Interviewer: What surface does this antibody Fv cover on its target, a BON domain-containing protein from unclassified Bdellovibrionales?

Designer: Mainly a helix bearing charged and hydrophobic side chains, plus neighbouring loops and strands. All structures and binding outcomes here are computed, not measured.

Interviewer: The target sequence is: MKKTYTRLEINQMVRRNLQANCIDLTQVNYSSSLRTIRLYGRLVKNTGKDLVIKEIENIMRVLQAIPGIMDITFDLDNWNISAGSITPKGSKKKDEKKKEENAHKEPNTMPDDLE

The starting binder, numbered sequentially along each chain, is: VH: EVQLLESGGGLVQPGGSLRLSCAASGLTSRISDETWVRQAPGKGLEWVSGIFDSSGSTYYADSVKGRFTISRDNSKNTLYLQMNSLRAEDTAVYYCAKLVLGNGANFYWGQGTLVTVSS VL: DIQMTQSPSSLSASVGDRVTITCRSSQGIGFLLAWYQQKPEKAPQSLIYAVSNLYSGVPSRFSGSGSGTDFTLTISNLQPEDFATYYCQQFFNPPFTFGGGTKVEIK

Predicted structure:
């Protein structure tokens, strides 16, 4: 019999996996349903450095392995991610704005009830 | 239900070539990670090669780099491993494994195909 | 390449026992570690991803822990169907290497 995870449990798995990849949780936000994960904001390392494609693949790989997940939706400020393609967005001005806005943020929305 | 079936194994002389296939059936959800893993007789598992579908990136173990080529044909739901310049140490059961997303997403494994490289 | 060292290479245990299998990486891999079970003459099956997360359908007597370089698979209340070989695998950097395996046998 397959274990069914709650939205809270899925969000905890997402957070744990982002931490394992040394992601700055003050700049990225995530939300989940029982079947989907959405990442938005900026995906950067704790050091402030951009990721390389291999590191994004690692994040996708661990999130996709969460049982029940059918898709991961990306709405990131600094990356374009679509079927068969992972490419950076070309604007560095976002880094300066995001530093000021994210100085006091954790992921501040967990919309468990949307799905 | 998702099933993976490897084929293309057999007996080949050193220096020869084989192409392994992994056909997927019952697929209703997105495939993410596609991989080849081998196991020599009486030995443990060895990762050989993989494709990460979202980027199209391919990766190889050092022991096969330059000799093996992983590819896929999405119209046939088939993963391939082209193996050239085969050596005795390539003798193994070759498994394909795929992460299939969706309700009840799991790593699915084929049953394996035997490759024997011998004079 | 990241080397994955499993210990012990084999162990004998009785039904009902608690067994512990360790896996150590040659460098930090964070939580990017999975565990597999393989029964004789069968393909491997996935047990655990990201150190401690059980796949659906895996019995709760299996658990995983660790981080960085030191990882543990624990089987509580060992059952007859648990006699198998267990492998760890890292997903931090290609090549995504496996440990050498741990064979769990009936005492």
């Amino acid at each position: 019999m397959k274990k069914t995870y709650t939205r809270l449990e899925i969000n905890q798995m997402v957070r744990r996996n982002l931490q394992a990849n040394c992601i700055d949780l003050t700049q990225v936000n995530y939300s989940s349903s029982l079947r989907t994960i959405r990442l938005y904001g900026r995906l950067v390392k704790n050091t402030g450095k951009d990721l390389v494609i291999k590191e994004i693949e690692n994040i996708m790989r661990v999130l996709q392995a969460i049982p029940g997940i059918m898709d991961i939706t990306f709405d990131l400020d600094n990356w374009n991610i679509s079927a068969g393609s992972i490419t950076p967005k070309g604007s560095k001005k976002k880094d300066e704005k995001k530093k000021e806005e994210n100085a006091h943020k954790e992921p501040n929305t967990m919309p468990d009830d949307l799905e | 239900e998702v099933q993976l079936l490897e084929s293309g194994g057999g007996l080949v002389q050193p220096g020869g070539s084989l192409r392994l296939s992994c056909a997927a059936s019952g697929l209703t959800s997105r495939i993410s990670d596609e991989t080849w893993v081998r196991q020599a007789p009486g030995k443990g598992l060895e990762w050989v090669s993989g494709i990460f579908d979202s980027s199209g990136s391919t990766y190889y173990a050092d022991s096969v780099k330059g000799r093996f080529t992983i590819s896929r044909d999405n119209s046939k739901n088939t993963l391939y491993l082209q193996m050239n310049s085969l050596r005795a140490e390539d003798t193994a059961v070759y498994y394909c494994a795929k992460l299939v997303l969706g309700n009840g997403a799991n790593f699915y494994w084929g049953q394996g195909t035997l490759v024997t490289v011998s004079s | 390449d990241i080397q994955m060292t499993q210990s012990p290479s084999s162990l004998s245990a009785s039904v009902g026992d608690r067994v512990t299998i360790t896996c150590r990486s040659s460098q930090g891999i964070g939580f990017l570690l999975a565990w597999y079970q393989q029964k004789p003459e069968k393909a491997p099956q996935s047990l655990i991803y990201a150190v401690s997360n059980l796949y659906s359908g895996v019995p709760s007597r299996f658990s995983g822990s660790g981080s960085g370089t030191d990882f543990t698979l624990t089987i509580s209340n060992l059952q007859p169907e648990d006699f198998a070989t267990y492998y760890c695998q890292q997903f931090f950097n290609p090549p995504f290497t496996f440990g050498g395996g741990t064979k769990v046998e009936i005492k």

Binder residues are marked VH or VL; unmarked ones are the target's. VH Asn103 grazes Lys2, Gly68 and Met70. Does VH Asn103 to Asp bind more tightly or loosely?

Designer: More tightly, by prediction, so it becomes the reference, our best design so far. Its backbone hydrogen-bonds to Lys2, and its negative charge may suit that lysine.

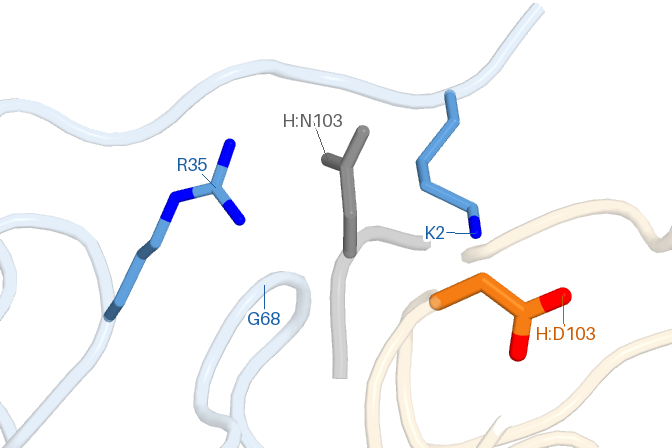
VH Asn103 to Asp near Lys2, Arg35 and Gly68, with the old side chain gray, the new orange and target residues blue. In every panel, a dashed line is a polar contact in that particular model; a bond that most other predictions lack is treated as absent in the text.

Interviewer: VL Leu32 rests against Arg61 and Val62, VL Tyr49 against Pro67. Where does VL Leu32 to Tyr with VL Tyr49 to Asp stand?

Designer: Far behind the reference, with no reliable placement predicted. Tyrosine may crowd the helix, or aspartate may sacrifice nonpolar contact.

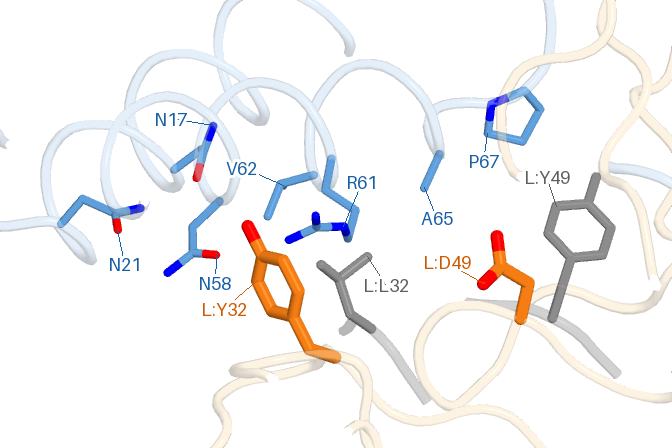
VL Leu32 to Tyr and VL Tyr49 to Asp, overlaid on the reference pose near Arg61, Val62 and Pro67.

Interviewer: VH Asp33 salt-bridges Arg61, and VL Phe31 touches Val62. Is VH Asp33 to Tyr with VL Phe31 to Lys stickier?

Designer: No, predicted far less sticky, with no dependable pose. Losing the charge pair or putting lysine against valine could explain it.

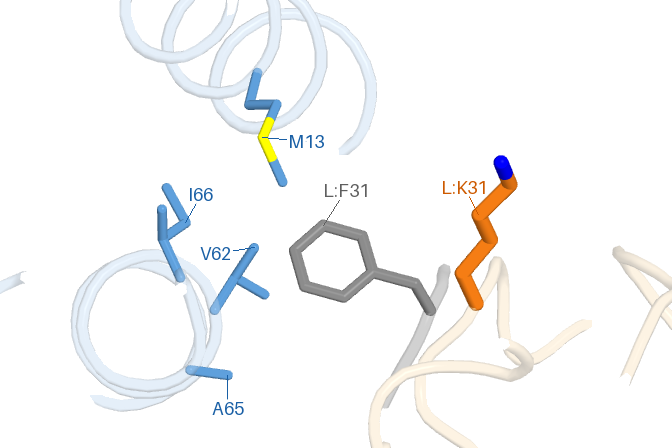
VL Phe31 to Lys, overlaid on the reference pose near Val62, Ala65 and Ile66.

Interviewer: VH Tyr59 hydrogen-bonds to Glu57. Does VH Tyr59 to Ile tighten or loosen binding?

Designer: It loosens predicted binding greatly, leaving the pose uncertain. Isoleucine lacks tyrosine's reach and hydroxyl, which suggests that this bond matters.

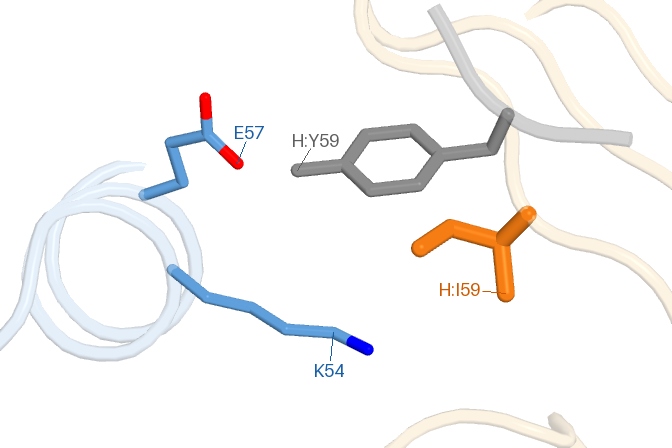
VH Tyr59 to Ile near Lys54 and Glu57.

Interviewer: VH Ser29 skims Met70, VH Ser55 bonds to Glu57 and touches Ile86, and VL Phe92 meets Asn58. How do VH Ser29 to Thr, VH Ser55 to Asp and VL Phe92 to Ile together compare?

Designer: Far behind in the prediction, without a trustworthy pose. Aspartate might repel Glu57, though no substitution is isolated.

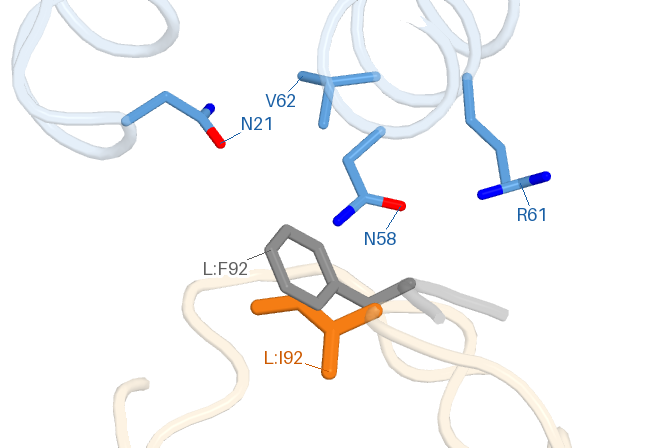
VL Phe92 to Ile, overlaid on the reference pose near Asn21, Asn58 and Val62.

Interviewer: VH Phe52 contacts Glu57, Met60, Arg61 and Gln64. VH Ser54 touches Met60 and bonds to Gln64 and, through backbones, Gly84 and Ser85. Is VH Phe52 to Val with VH Ser54 to Tyr stickier?

Designer: Yes, predicted stickier, and both carry forward. Valine keeps only Glu57. Tyrosine covers Glu57, Met60 and Gln64, bonds to Glu57's backbone and retains the backbone pairing. One ring plausibly takes over from the other.

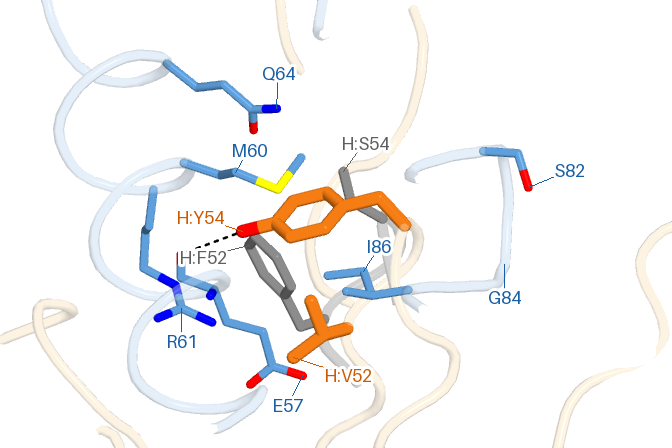
VH Phe52 to Val and VH Ser54 to Tyr near Glu57, Met60 and Gln64.

Interviewer: VH Tyr54 has those contacts, VH Ser57 bonds to Glu57, and VL Phe91 brushes Arg61. Is binding tighter or looser with VH Tyr54 to Glu, VH Ser57 to Ala and VL Phe91 to Arg?

Designer: Much looser, by prediction, with no convincing placement. Like charges would approach Glu57 and Arg61, and a hydroxyl disappears; any could be responsible.

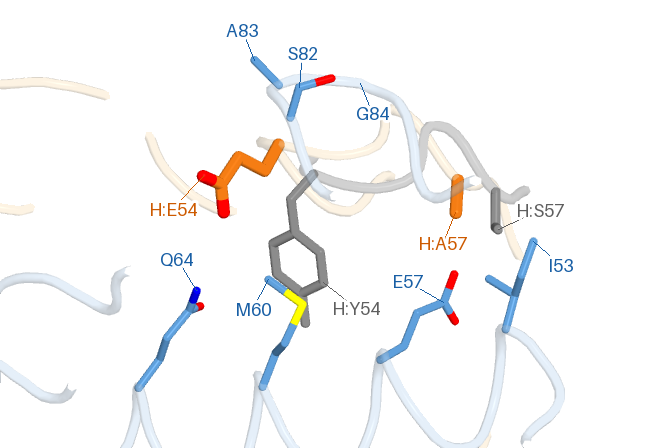
VH Tyr54 to Glu and VH Ser57 to Ala, overlaid on the reference pose near Glu57 and Met60.

Interviewer: Given that faint Arg61 contact, where does VL Phe91 to His alone stand?

Designer: Level in predicted binding, so the reference stays. Histidine likewise only grazes Arg61, suggesting this position contributes little directly.

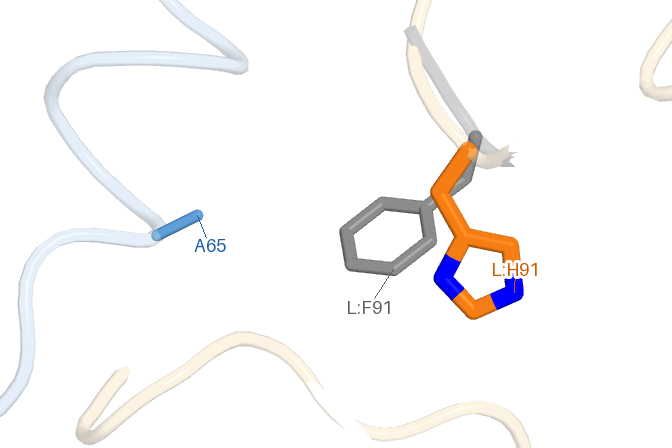
VL Phe91 to His near Ala65.

Interviewer: VL Asn93 lies against Lys54. Is VL Asn93 to Ser stickier?

Designer: Yes, predicted stickier, making a new reference. Serine hydrogen-bonds to Asn58, while VL Phe92's backbone gives up its bond there. The short hydroxyl side chain may fit the helix better.

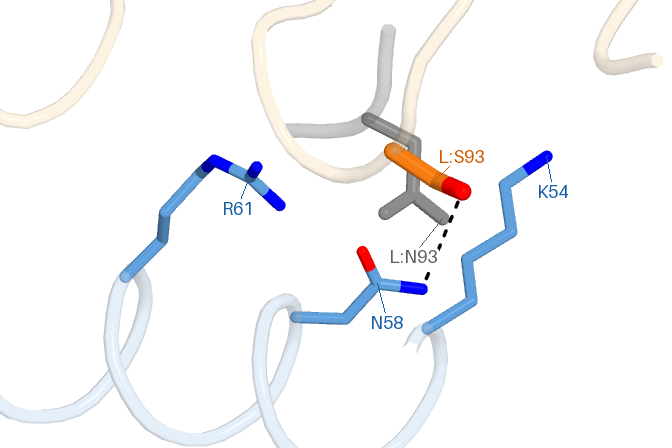
VL Asn93 to Ser near Lys54, Asn58 and Arg61.

Interviewer: VH Gly104 skims Gln64, Ala65 and Ile66, VL Phe31 contacts Ala65 and Ile66, and VL Phe91 brushes Arg61. Do VH Gly104 to Trp, VL Phe31 to Glu and VL Phe91 to Trp together tighten or loosen binding?

Designer: Neither; predicted binding is similar, and the reference stays. VH Trp104 reaches Lys2, VL Trp91 reaches Ala65, and VH Asp103 salt-bridges Arg35 but releases Ile69. The glutamate makes no lasting contact, so gains and losses may cancel.

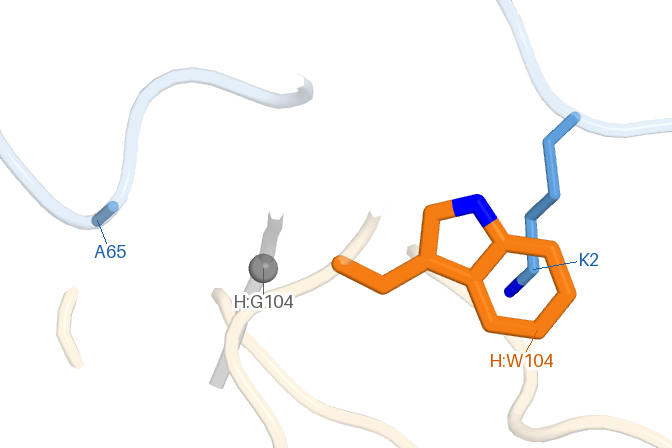
VH Gly104 to Trp near Lys2 and Ala65.

Interviewer: VH Tyr59 touches Lys54 and bonds to Glu57; VL Phe92 covers Asn21, Asn58 and Val62. Where does VH Tyr59 to Gln with VL Phe92 to Leu stand?

Designer: Far behind, by prediction. Glutamine loses steady contact, and leucine keeps only the existing backbone bond to Arg61. Both sites may need a ring's reach.

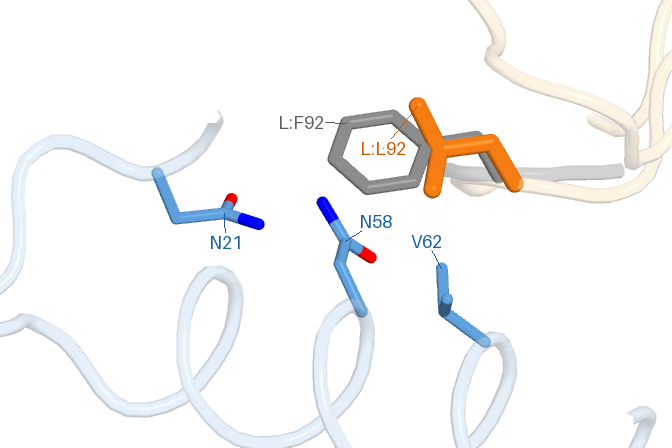
VL Phe92 to Leu near Asn21, Asn58 and Val62.

Interviewer: VL Phe91 still brushes Arg61; VL Pro94 touches Arg61 and backbone-bonds to Lys54. Is VL Phe91 to Leu with VL Pro94 to Met stickier?

Designer: Yes, predicted stickier, and both are kept. Neither adds a contact, but VH Gly102 and VH Gly104 gain backbone bonds with Gln64 and Ala65 respectively. The benefit may be indirect.

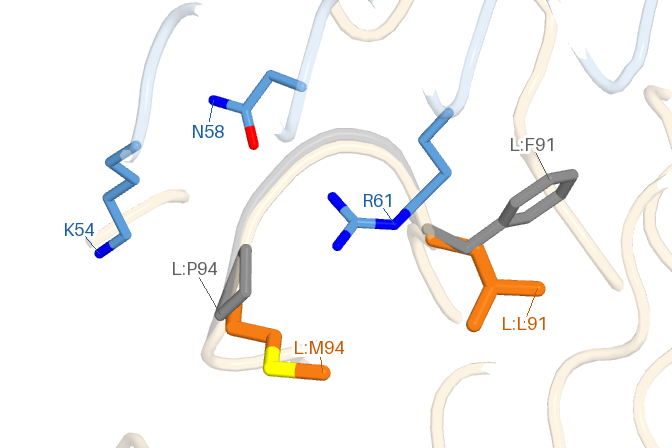
VL Phe91 to Leu and VL Pro94 to Met near Lys54, Asn58 and Arg61.

Interviewer: VH Gly56 has no persistent target contact. Does VH Gly56 to Ser bind more tightly or loosely?

Designer: About equally in the prediction, so the reference holds. Serine also stays clear of the target, which probably explains the tolerance.

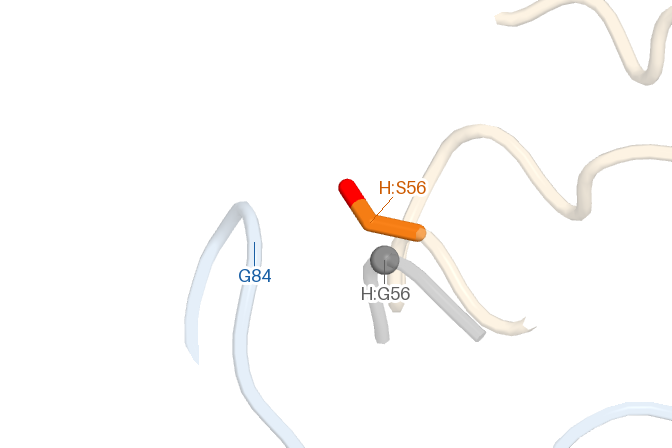
VH Gly56 to Ser near Gly84.

Interviewer: VH Arg30 grazes Met70, VL Leu32 contacts Arg61 and Val62, and VL Phe92 meets Asn58 and Arg61. How do VH Arg30 to Phe, VL Leu32 to Asp and VL Phe92 to Ser together compare?

Designer: Far behind, with no credible pose predicted. Stripping hydrophobic cover from the helix around Val62 is a plausible cause.

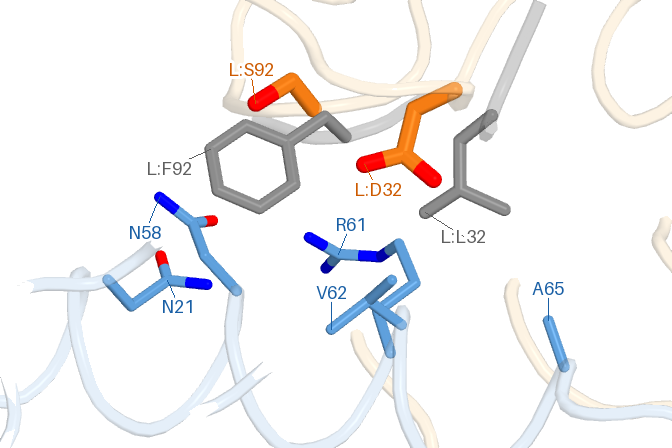
VL Leu32 to Asp and VL Phe92 to Ser, overlaid on the reference pose near Asn58, Arg61 and Val62.

Interviewer: VH Ser55 bonds to Glu57 and touches Ile86, VH Gly56 sits clear, and VL Phe92 meets Asn58 and Arg61. Are VH Ser55 to Phe, VH Gly56 to Ser and VL Phe92 to Tyr stickier together?

Designer: Yes, predicted stickier, and all carry forward. VH Phe55 trades its hydrogen bond for a spread across Glu57, Met60, Ile81, Ser85 and Ile86. VL Tyr92 bonds to Asn21 and covers Asn58 and Val62. VH Ser56 changed little alone, so the rings probably account for the gain, in unknown shares.

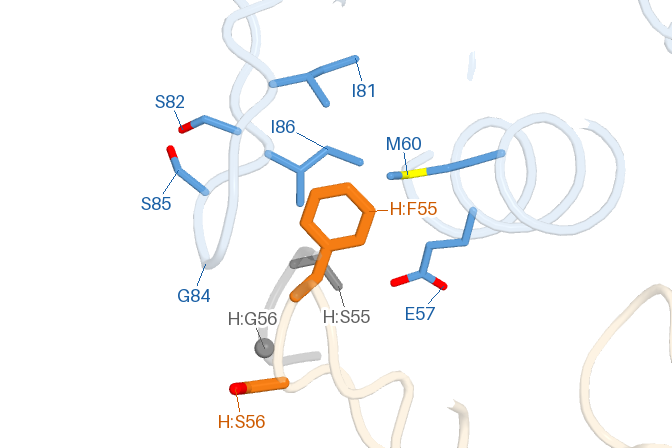
VH Ser55 to Phe and VH Gly56 to Ser near Met60, Ile81 and Ile86.

Interviewer: Which design is best overall?

Designer: That last one, with a confidently modelled interface and predicted binding far better than the start: VH: EVQLLESGGGLVQPGGSLRLSCAASGLTSRISDETWVRQAPGKGLEWVSGIVDYFSSTYYADSVKGRFTISRDNSKNTLYLQMNSLRAEDTAVYYCAKLVLGDGANFYWGQGTLVTVSS VL: DIQMTQSPSSLSASVGDRVTITCRSSQGIGFLLAWYQQKPEKAPQSLIYAVSNLYSGVPSRFSGSGSGTDFTLTISNLQPEDFATYYCQQLYSMPFTFGGGTKVEIK

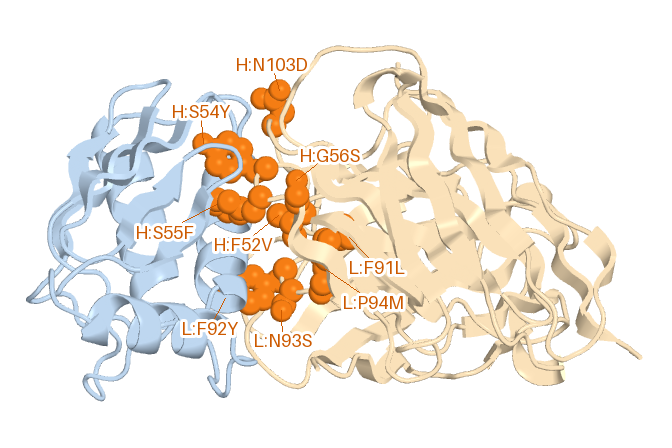
The final complex, target pale blue and binder pale orange, with substituted side chains as orange spheres.

Interviewer: What does this target want from a binder?

Designer: The predictions favor hydroxyls facing Glu57, from VH Ser57 and especially VH Tyr59, and an acid at VH Asp33 facing Arg61. They favor aromatics at VH positions 54 and 55 over the Met60 and Ile86 patch, with valine at VH position 52. Around Val62 they favor hydrophobic cover from VL Phe31, VL Leu32 and VL Tyr92, whose hydroxyl reaches Asn21. Serine at VL position 93 and aspartate at VH position 103 each help alone.

They disfavor replacing VH Tyr59 with isoleucine. Less certainly, since these substitutions come in groups, they disfavor acids beside Glu57, charges against Val62, and losing the ring at VL position 92.